Side-chain substitutions in a nanobody against a DUF5988 family protein

The target is a DUF5988 family protein from Nonomuraea: MTVPSFNGSSSAVPPRSRREPVEVALEGGPADVPRTLHVMHDVVSAGKIKIPRNGGYEHFERVSVSVDSADPPIFRWTTRTKVAE

The starting nanobody, numbered sequentially along its chain, is: QVQLVESGGGSVQAGGSLRLSCAASGYISDFNTVGWFRQAPGKEREGVAALNIRLGLIYYADSVKGRFTVSLDNAKNTVYLQMNSLKPEDTALYYCAATSNGYKLFPQEEGYDYWGQGTQVTVSA

Folding the sequences together gives this model.
Amino acid sequence: MTVPSFNGSSSAVPPRSRREPVEVALEGGPADVPRTLHVMHDVVSAGKIKIPRNGGYEHFERVSVSVDSADPPIFRWTTRTKVAE
Amino acid sequence: QVQLVESGGGSVQAGGSLRLSCAASGYISDFNTVGWFRQAPGKEREGVAALNIRLGLIYYADSVKGRFTVSLDNAKNTVYLQMNSLKPEDTALYYCAATSNGYKLFPQEEGYDYWGQGTQVTVSA
Repeated sequence: MTVPSFNGSSSAVPPRSRREPVEVALEGGPADVPRTLHVMHDVVSAGKIKIPRNGGYEHFERVSVSVDSADPPIFRWTTRTKVAE
Repeated sequence: QVQLVESGGGSVQAGGSLRLSCAASGYISDFNTVGWFRQAPGKEREGVAALNIRLGLIYYADSVKGRFTVSLDNAKNTVYLQMNSLKPEDTALYYCAATSNGYKLFPQEEGYDYWGQGTQVTVSA
């Protein structure tokens, strides 16, 4: 039984997805959003990332599921939403 | 009232590893973001990593990327910082900090409400 947590625990090797975060590449969006980020594996599988920024979120969506494992998965900026003001 | 307690600091030779722990008196999952900071003698405290728990996002400063790994063990109510390939310049007092503010990802001190007392890491050449 895996513990429902955000860890890539090293004490035991759980079923894959939560052992370690995945590095992803971010394309587009505001210049001060980092170009790479680490995300939990289930976030990669969901294909969407929300980056909290300036009272809202910058939204990114996965561009490719390519088998080219040399590069990180690519997520491209789509839109910004604000938290209700 | 939430309290954070760091542990796992110590002395190690360059190239070595240490794992820091940040235990919370409340549920760590009730925070949106937990960050790791460090302060070397005579320098300003700097953010090294942060985990946004609700969104599953992790940020690393460039100086530690590839060497440090943040993780959460929700069952133990603890956030970890695994530090590998340590260098003398990593010598510092390391703090964990937390905030319930869901719009924080980057480890900037202004955004964190709760702080631990720190644990010393010393890396000898």

Every structure and binding effect described here is a computer prediction, not a measurement.

1. L57P+I58T+G102D is predicted to diminish binding severely, leaving no reliable pose. In the starting design, the first parent sequence, CDR2 residue L57 rests against target L37, V39 and I51. Its neighbor I58 touches target P21, H38 and M40 and pairs backbones with H38. Proline could distort this segment and threonine offers less nonpolar surface, but neither effect can be separated from the new charge in CDR3.

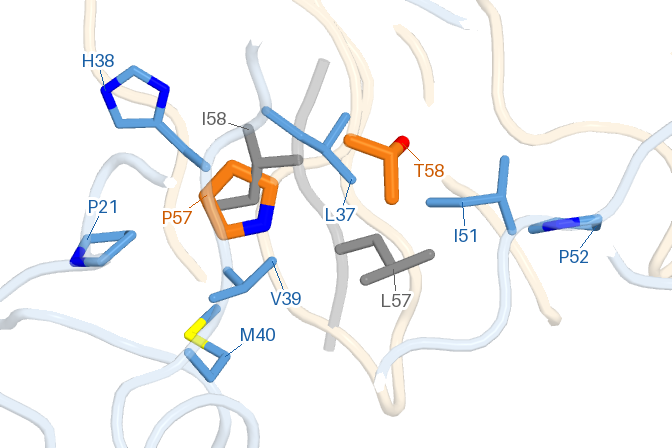
I58T and L57P are overlaid on the parent pose near target L37, H38 and V39, with old side chains gray, new ones orange and target residues blue. These views use one predicted model apiece and draw its polar contacts as dashes; the text goes by what most predictions agree on, which may be fewer bonds.

2. I58R is expected to be a weaker binder. Arginine keeps the contacts with target P21 and H38, including the backbone hydrogen bond, but loses M40. The pose shifts: binder L105 gains target L37, while binder L57 loses V39 and binder G56 loses its backbone bond to M40. A compact nonpolar side chain seems to seat CDR2 better than a long, charged one.

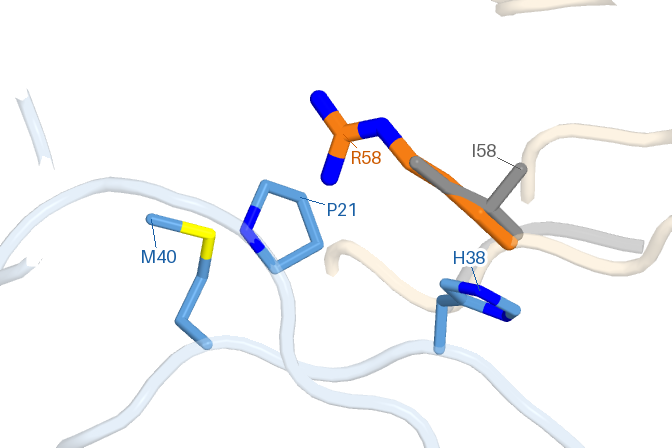
I58R is shown with target P21, H38 and M40.

3. I53F+G56W+I58S is far less likely to bind, by the model, which cannot place it with confidence. Binder I53 has no steady contact to lose. Tryptophan, however, adds great bulk where binder G56 bonds to the target M40 backbone, and serine removes most of the nonpolar side chain at 58. Either could unsettle CDR2.

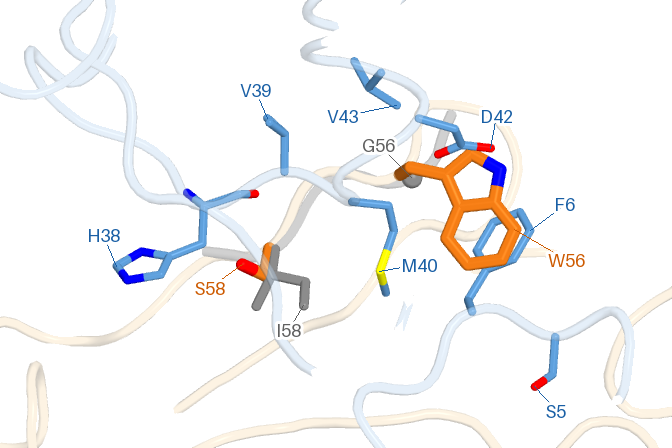
G56W and I58S are overlaid on the parent pose near target H38, V39 and M40.

4. L55Q is predicted to be harmless, though no improvement. Leucine in this CDR2 position lies against target P52, whereas glutamine only grazes V43, K50, P52 and Y57. That particular hydrophobic contact appears dispensable here, and the parent sequence is kept.

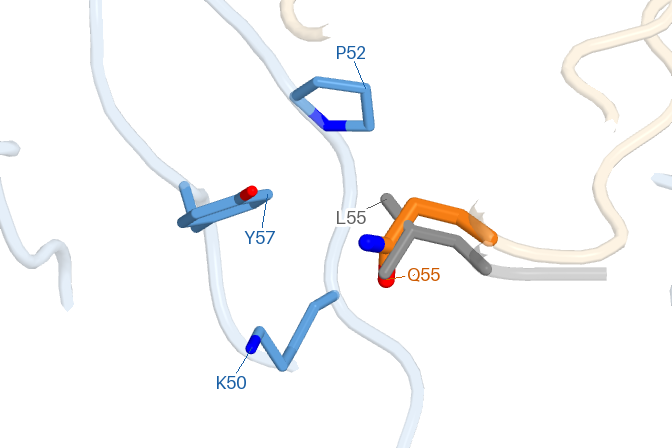
L55Q is shown with target K50, P52 and Y57.

5. R54K+G56R+I58K underperforms badly in silico and yields no credible complex. The first substitution is conservative and affects a residue without steady contacts. The others put long, positive side chains at the two binder positions that bond to the backbone of target H38 and M40, where crowding or the cost of burying charge may interfere.

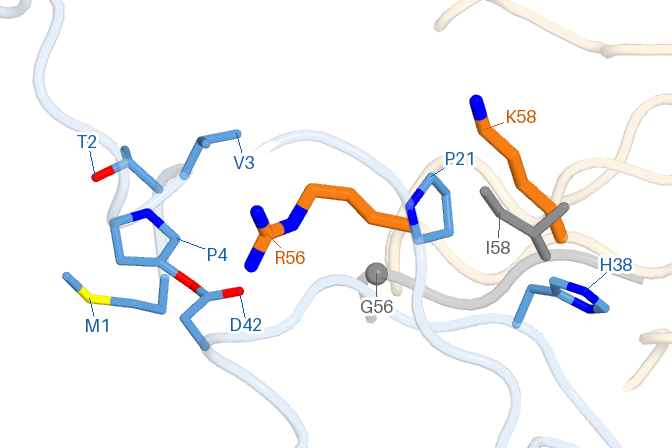
I58K and G56R are shown with target P21, H38 and D42.

6. R54F+Y103L+L105I leaves predicted binding about the same and is not carried forward. In CDR3, Y103 touches target Y57 and V83; in a shifted pose, leucine touches P52 and Y57 instead. Binder I105 preserves the contact with P52, and F54 merely brushes Y57. One set of nonpolar contacts seems to stand in for another.

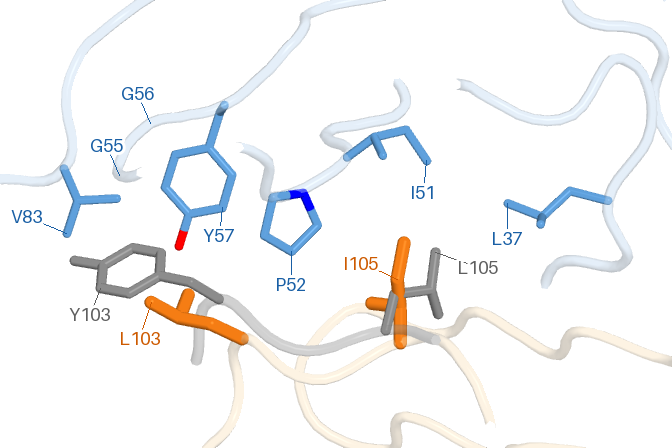
Y103L and L105I are shown with target P52, Y57 and V83.

7. R54D+I58V+G102S is predicted to boost binding and becomes the parent sequence. Neither D54 nor S102 touches the target steadily, and V58 keeps target P21 and H38 while giving up M40. As the pose moves, binder Y103 gains target P52 and a hydrogen bond to the R53 backbone, and framework T69 reaches target E20. Binder L57 loses V39, and binder Y59 loses P34. The benefit may come from this repositioning, but no single substitution can be credited.

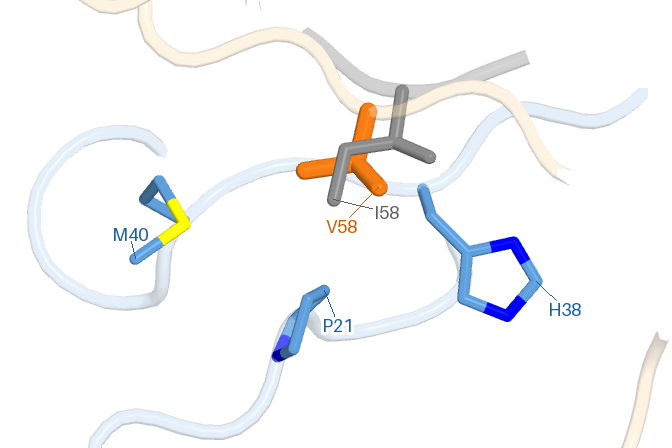
I58V is shown with target P21, H38 and M40.

8. L55M+G56D+Y103L is expected to be a much weaker binder, with no dependable pose. In the parent, binder L55 meets target K50, P52 and Y57, and Y103 hydrogen-bonds to the target backbone from R53 to G56. Leucine at 103 was tolerated in design 6, albeit in a different parent, so suspicion also falls on the aspartate placed beside the backbone bond to target M40.

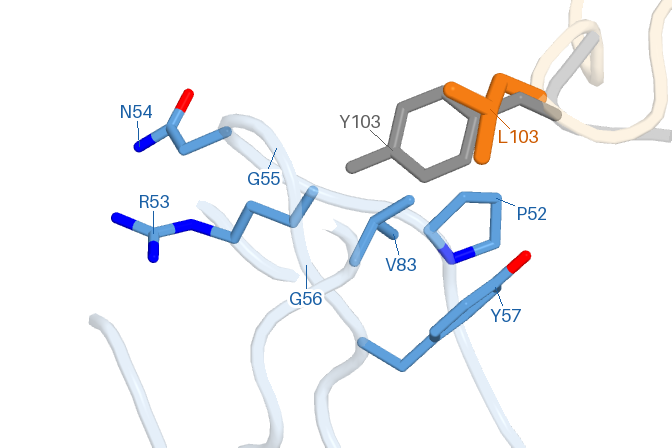
Y103L is overlaid on the parent pose beside target residues P52 to Y57.

9. L51N+L57H+Y103F is predicted to be very harmful, and its placement is unresolved. Binder L51 touches target M40 and binder L57 touches target I51, so both substitutions bring polar groups to nonpolar partners. Phenylalanine also removes the hydroxyl of Y103, which lies along the target's R53–G56 stretch. The individual costs are unknown.

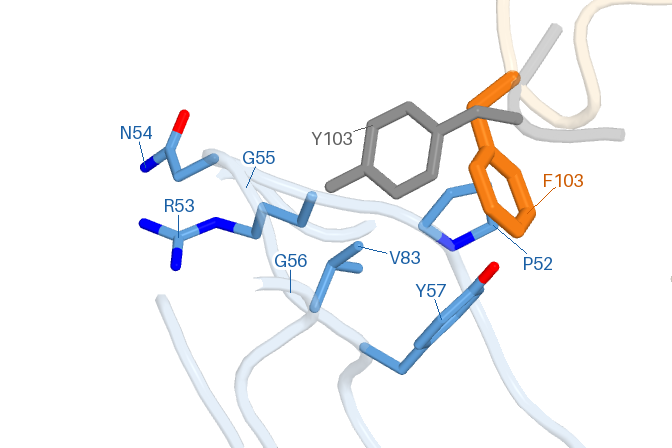
Y103F is overlaid on the parent pose beside target residues P52 to Y57.

10. D30E+V58I+Y103M outperforms the parent sequence in silico and replaces it. Methionine gives up the hydrogen bonds of Y103 and settles against target P52, G56, Y57 and V83. I58 makes the same contacts as valine, and E30 in CDR1 makes no steady ones. Binder L57, Y59 and F106 gain target V39, P34 and I51, respectively, while binder L55 loses Y57 and T69 loses E20. Nonpolar packing may more than repay the lost bonds.

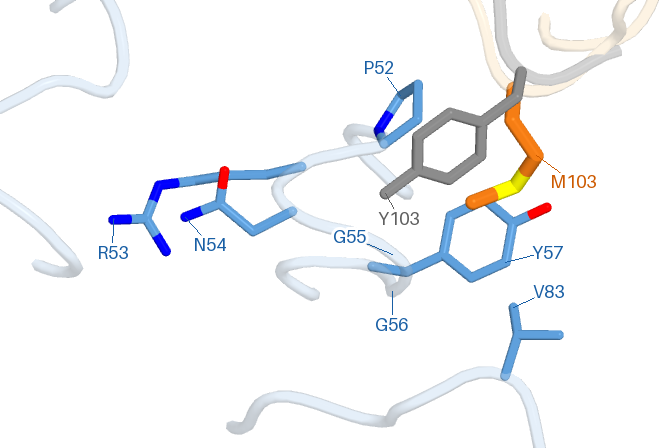
Y103M is shown with target P52, G56, Y57 and V83.

11. With G56V+I58L+L105I, the design is much less likely to bind, by the model, and no convincing pose emerges. Isoleucine at 105 kept its contact with target P52 in design 6, which points toward the CDR2 pair. Valine restricts the backbone that bonds to target M40, and leucine moves the side-chain branch next to P21 and H38.

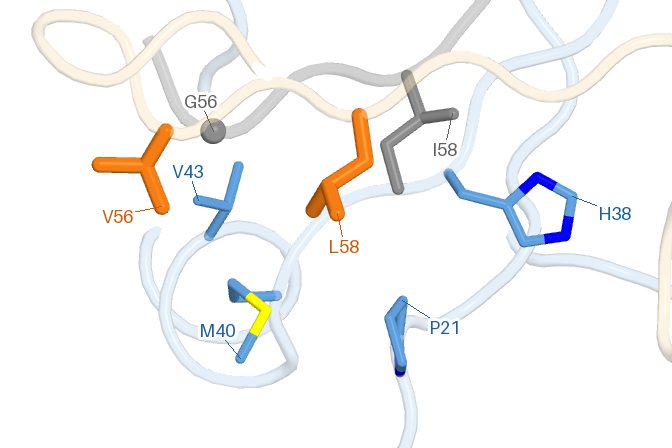
I58L and G56V are shown with target P21, H38 and M40.

12. M103Y is predicted to diminish binding. Tyrosine retains target Y57 and V83 but lacks methionine's contacts with target P52 and G56. This reversal isolates one substitution from design 10 and suggests that, in this pose, a flexible chain fits the patch better than a rigid ring.

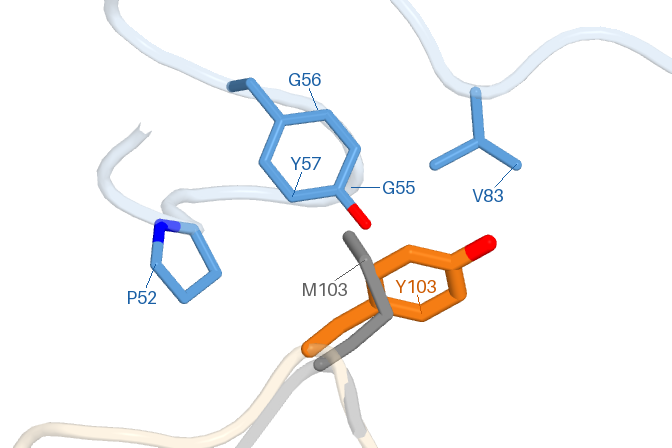
M103Y is shown with target P52, G56, Y57 and V83.

13. L55I underperforms by a wide margin in silico. Isoleucine keeps target P52 and adds K50, but the pose shifts, and binder L57, Y59 and F106 lose target L37, P34 and I51, respectively. Since glutamine was tolerated here in an earlier parent, branching close to the backbone is a likelier problem than the loss of leucine itself.

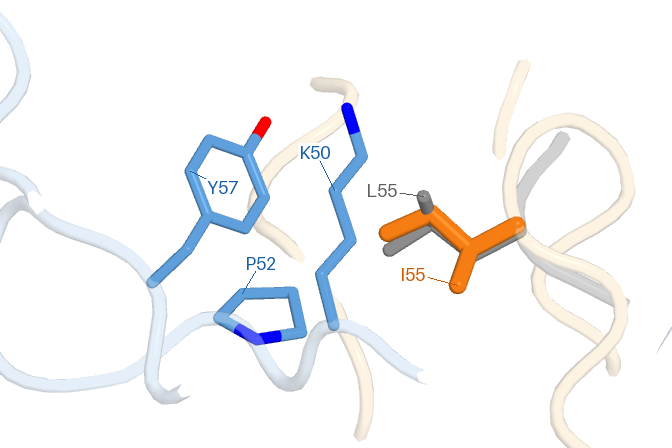
L55I is shown with target K50, P52 and Y57.

14. P107T is expected to be a stronger binder and is adopted as the parent sequence. The CDR3 proline has no steady contact, whereas threonine sits against target P34. In the new pose, framework K65 forms a salt bridge with target E23, and M103 gains backbone bonds to target N54 and G55, although binder L57 withdraws from L37, V39 and I51. Removing the proline ring may free the loop to make this trade.

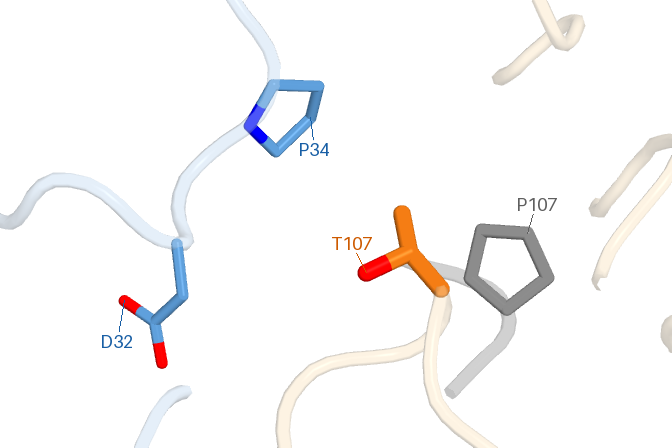
P107T is shown with target D32 and P34, with the old binder overlaid on the new pose.

15. Y59F is predicted to be harmful. This CDR2 ring still meets target P34, but the pose shifts and binder K65 loses its salt bridge to E23. The hydroxyl may help orient the binder, although the contacts show no direct role for it.

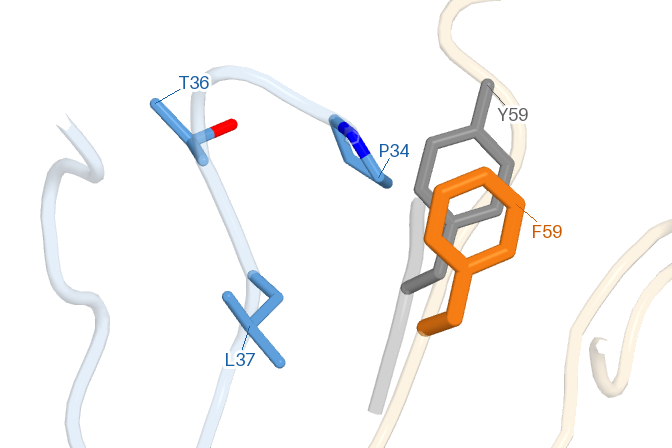
Y59F is shown with target P34, T36 and L37.

16. L55D+S102F+F106A is less likely to bind, by the model. Aspartate exchanges leucine's packing against target K50 and P52 for a salt bridge to K50. Alanine loses the contact of F106 with target L37, and F102 only skims P52. The shifted pose brings binder L57 back to target L37 and I51, and L105 to R53, but breaks the K65–E23 bridge. The gains apparently fall short of the losses.

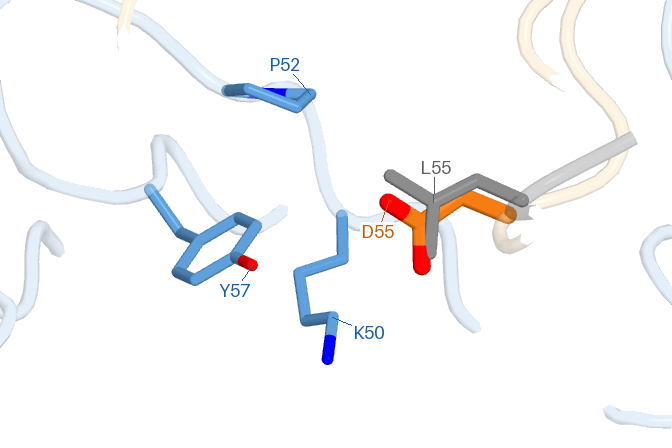
L55D is shown with target K50, P52 and Y57.

17. G56S+M103Y+Q108R performs on a par with the parent sequence in silico and is not retained. Serine lightly touches target H38, V39 and M40 without glycine's backbone bond, R108 has no steady partner, and binder L57 regains target L37 as the pose shifts. Tyrosine now reproduces methionine's backbone bonds to target R53, N54 and G55 and its packing against G55, Y57 and V83. The preference seen in design 12 may therefore depend on the pose.

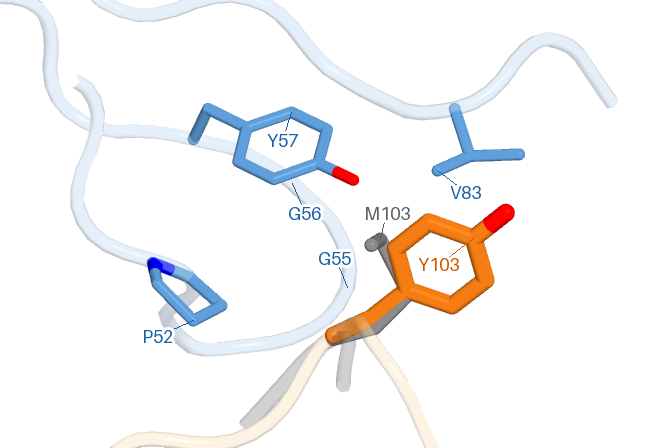
M103Y is shown with target G55, Y57 and V83.

18. N52T+I58L+F106H is predicted to diminish binding sharply. Binder L58 adds target V39 and M40 to its contacts, and a shifted pose creates others, including binder L51 with M40. However, T52 has no steady partner, H106 loses target L37, Y59 loses P34, and K65 releases both E23 and T36. Extra nonpolar contact around CDR2 does not seem to replace these anchors.

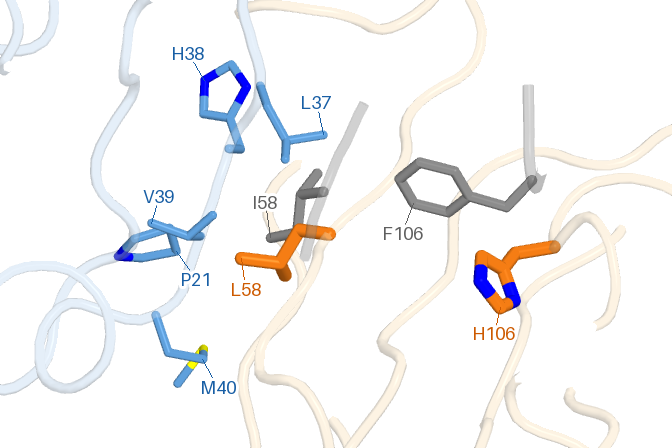
I58L and F106H are shown with target P21, L37, H38, V39 and M40.

19. L57R+L105Y+F106Y is expected to be a far weaker binder, and the model settles on no trustworthy pose. Binder L57 makes only glancing contacts in the parent, but arginine would bring charge near target V39, I49, K50 and I51. The tyrosines add bulk and polarity where L105 meets target D32 and V33 and F106 meets L37. Any of these could contribute.

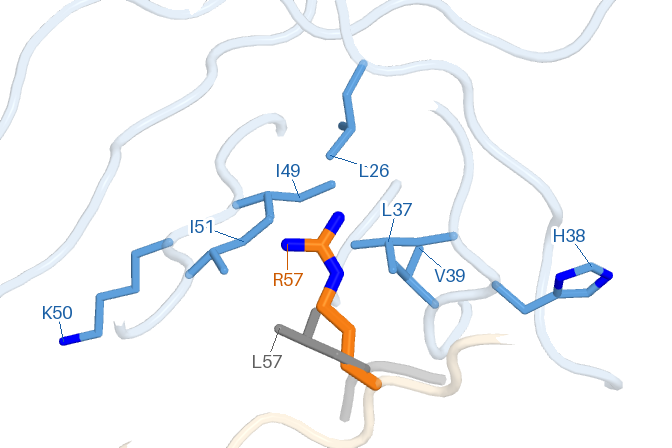
L57R is overlaid on the parent pose near target V39, I49, K50 and I51.

The best overall is design 14, which carries D30E+R54D+G102S+Y103M+P107T and is predicted to bind far better than the starting design, with a confidently modelled interface: QVQLVESGGGSVQAGGSLRLSCAASGYISEFNTVGWFRQAPGKEREGVAALNIDLGLIYYADSVKGRFTVSLDNAKNTVYLQMNSLKPEDTALYYCAATSNSMKLFTQEEGYDYWGQGTQVTVSA

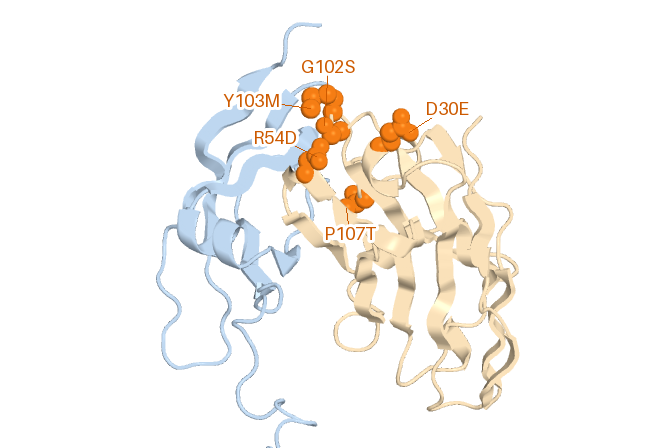
The final complex is shown with the target pale blue, the binder pale orange and side chains that differ from the start as orange spheres.

The predictions favor a binder that lays CDR2 along target H38 and M40, with backbone bonds from positions 58 and 56. Position 58 suits isoleucine or valine against target P21 and H38. Position 56 suits glycine: serine is tolerated in one combination, while every design with a larger residue there loses its pose. Binder L55 covers target K50 and P52, Y59 meets P34 and Y60 meets H38. Framework K65 bonds to target E23 and T36, and several designs predicted to be weaker lose its salt bridge.

In CDR3, the predictions favor methionine at 103, against target G55, Y57 and V83 with backbone bonds to R53–G55, though tyrosine may serve in the final pose. They also favor nonpolar L105 and F106 against target D32, V33 and L37, and threonine over proline at 107, beside P34. Isoleucine at 55, arginine at 58 and phenylalanine at 59 are each disfavored on their own. Proline or polar residues at 57 and leucine at 58 also warrant caution, although they appear only in combinations.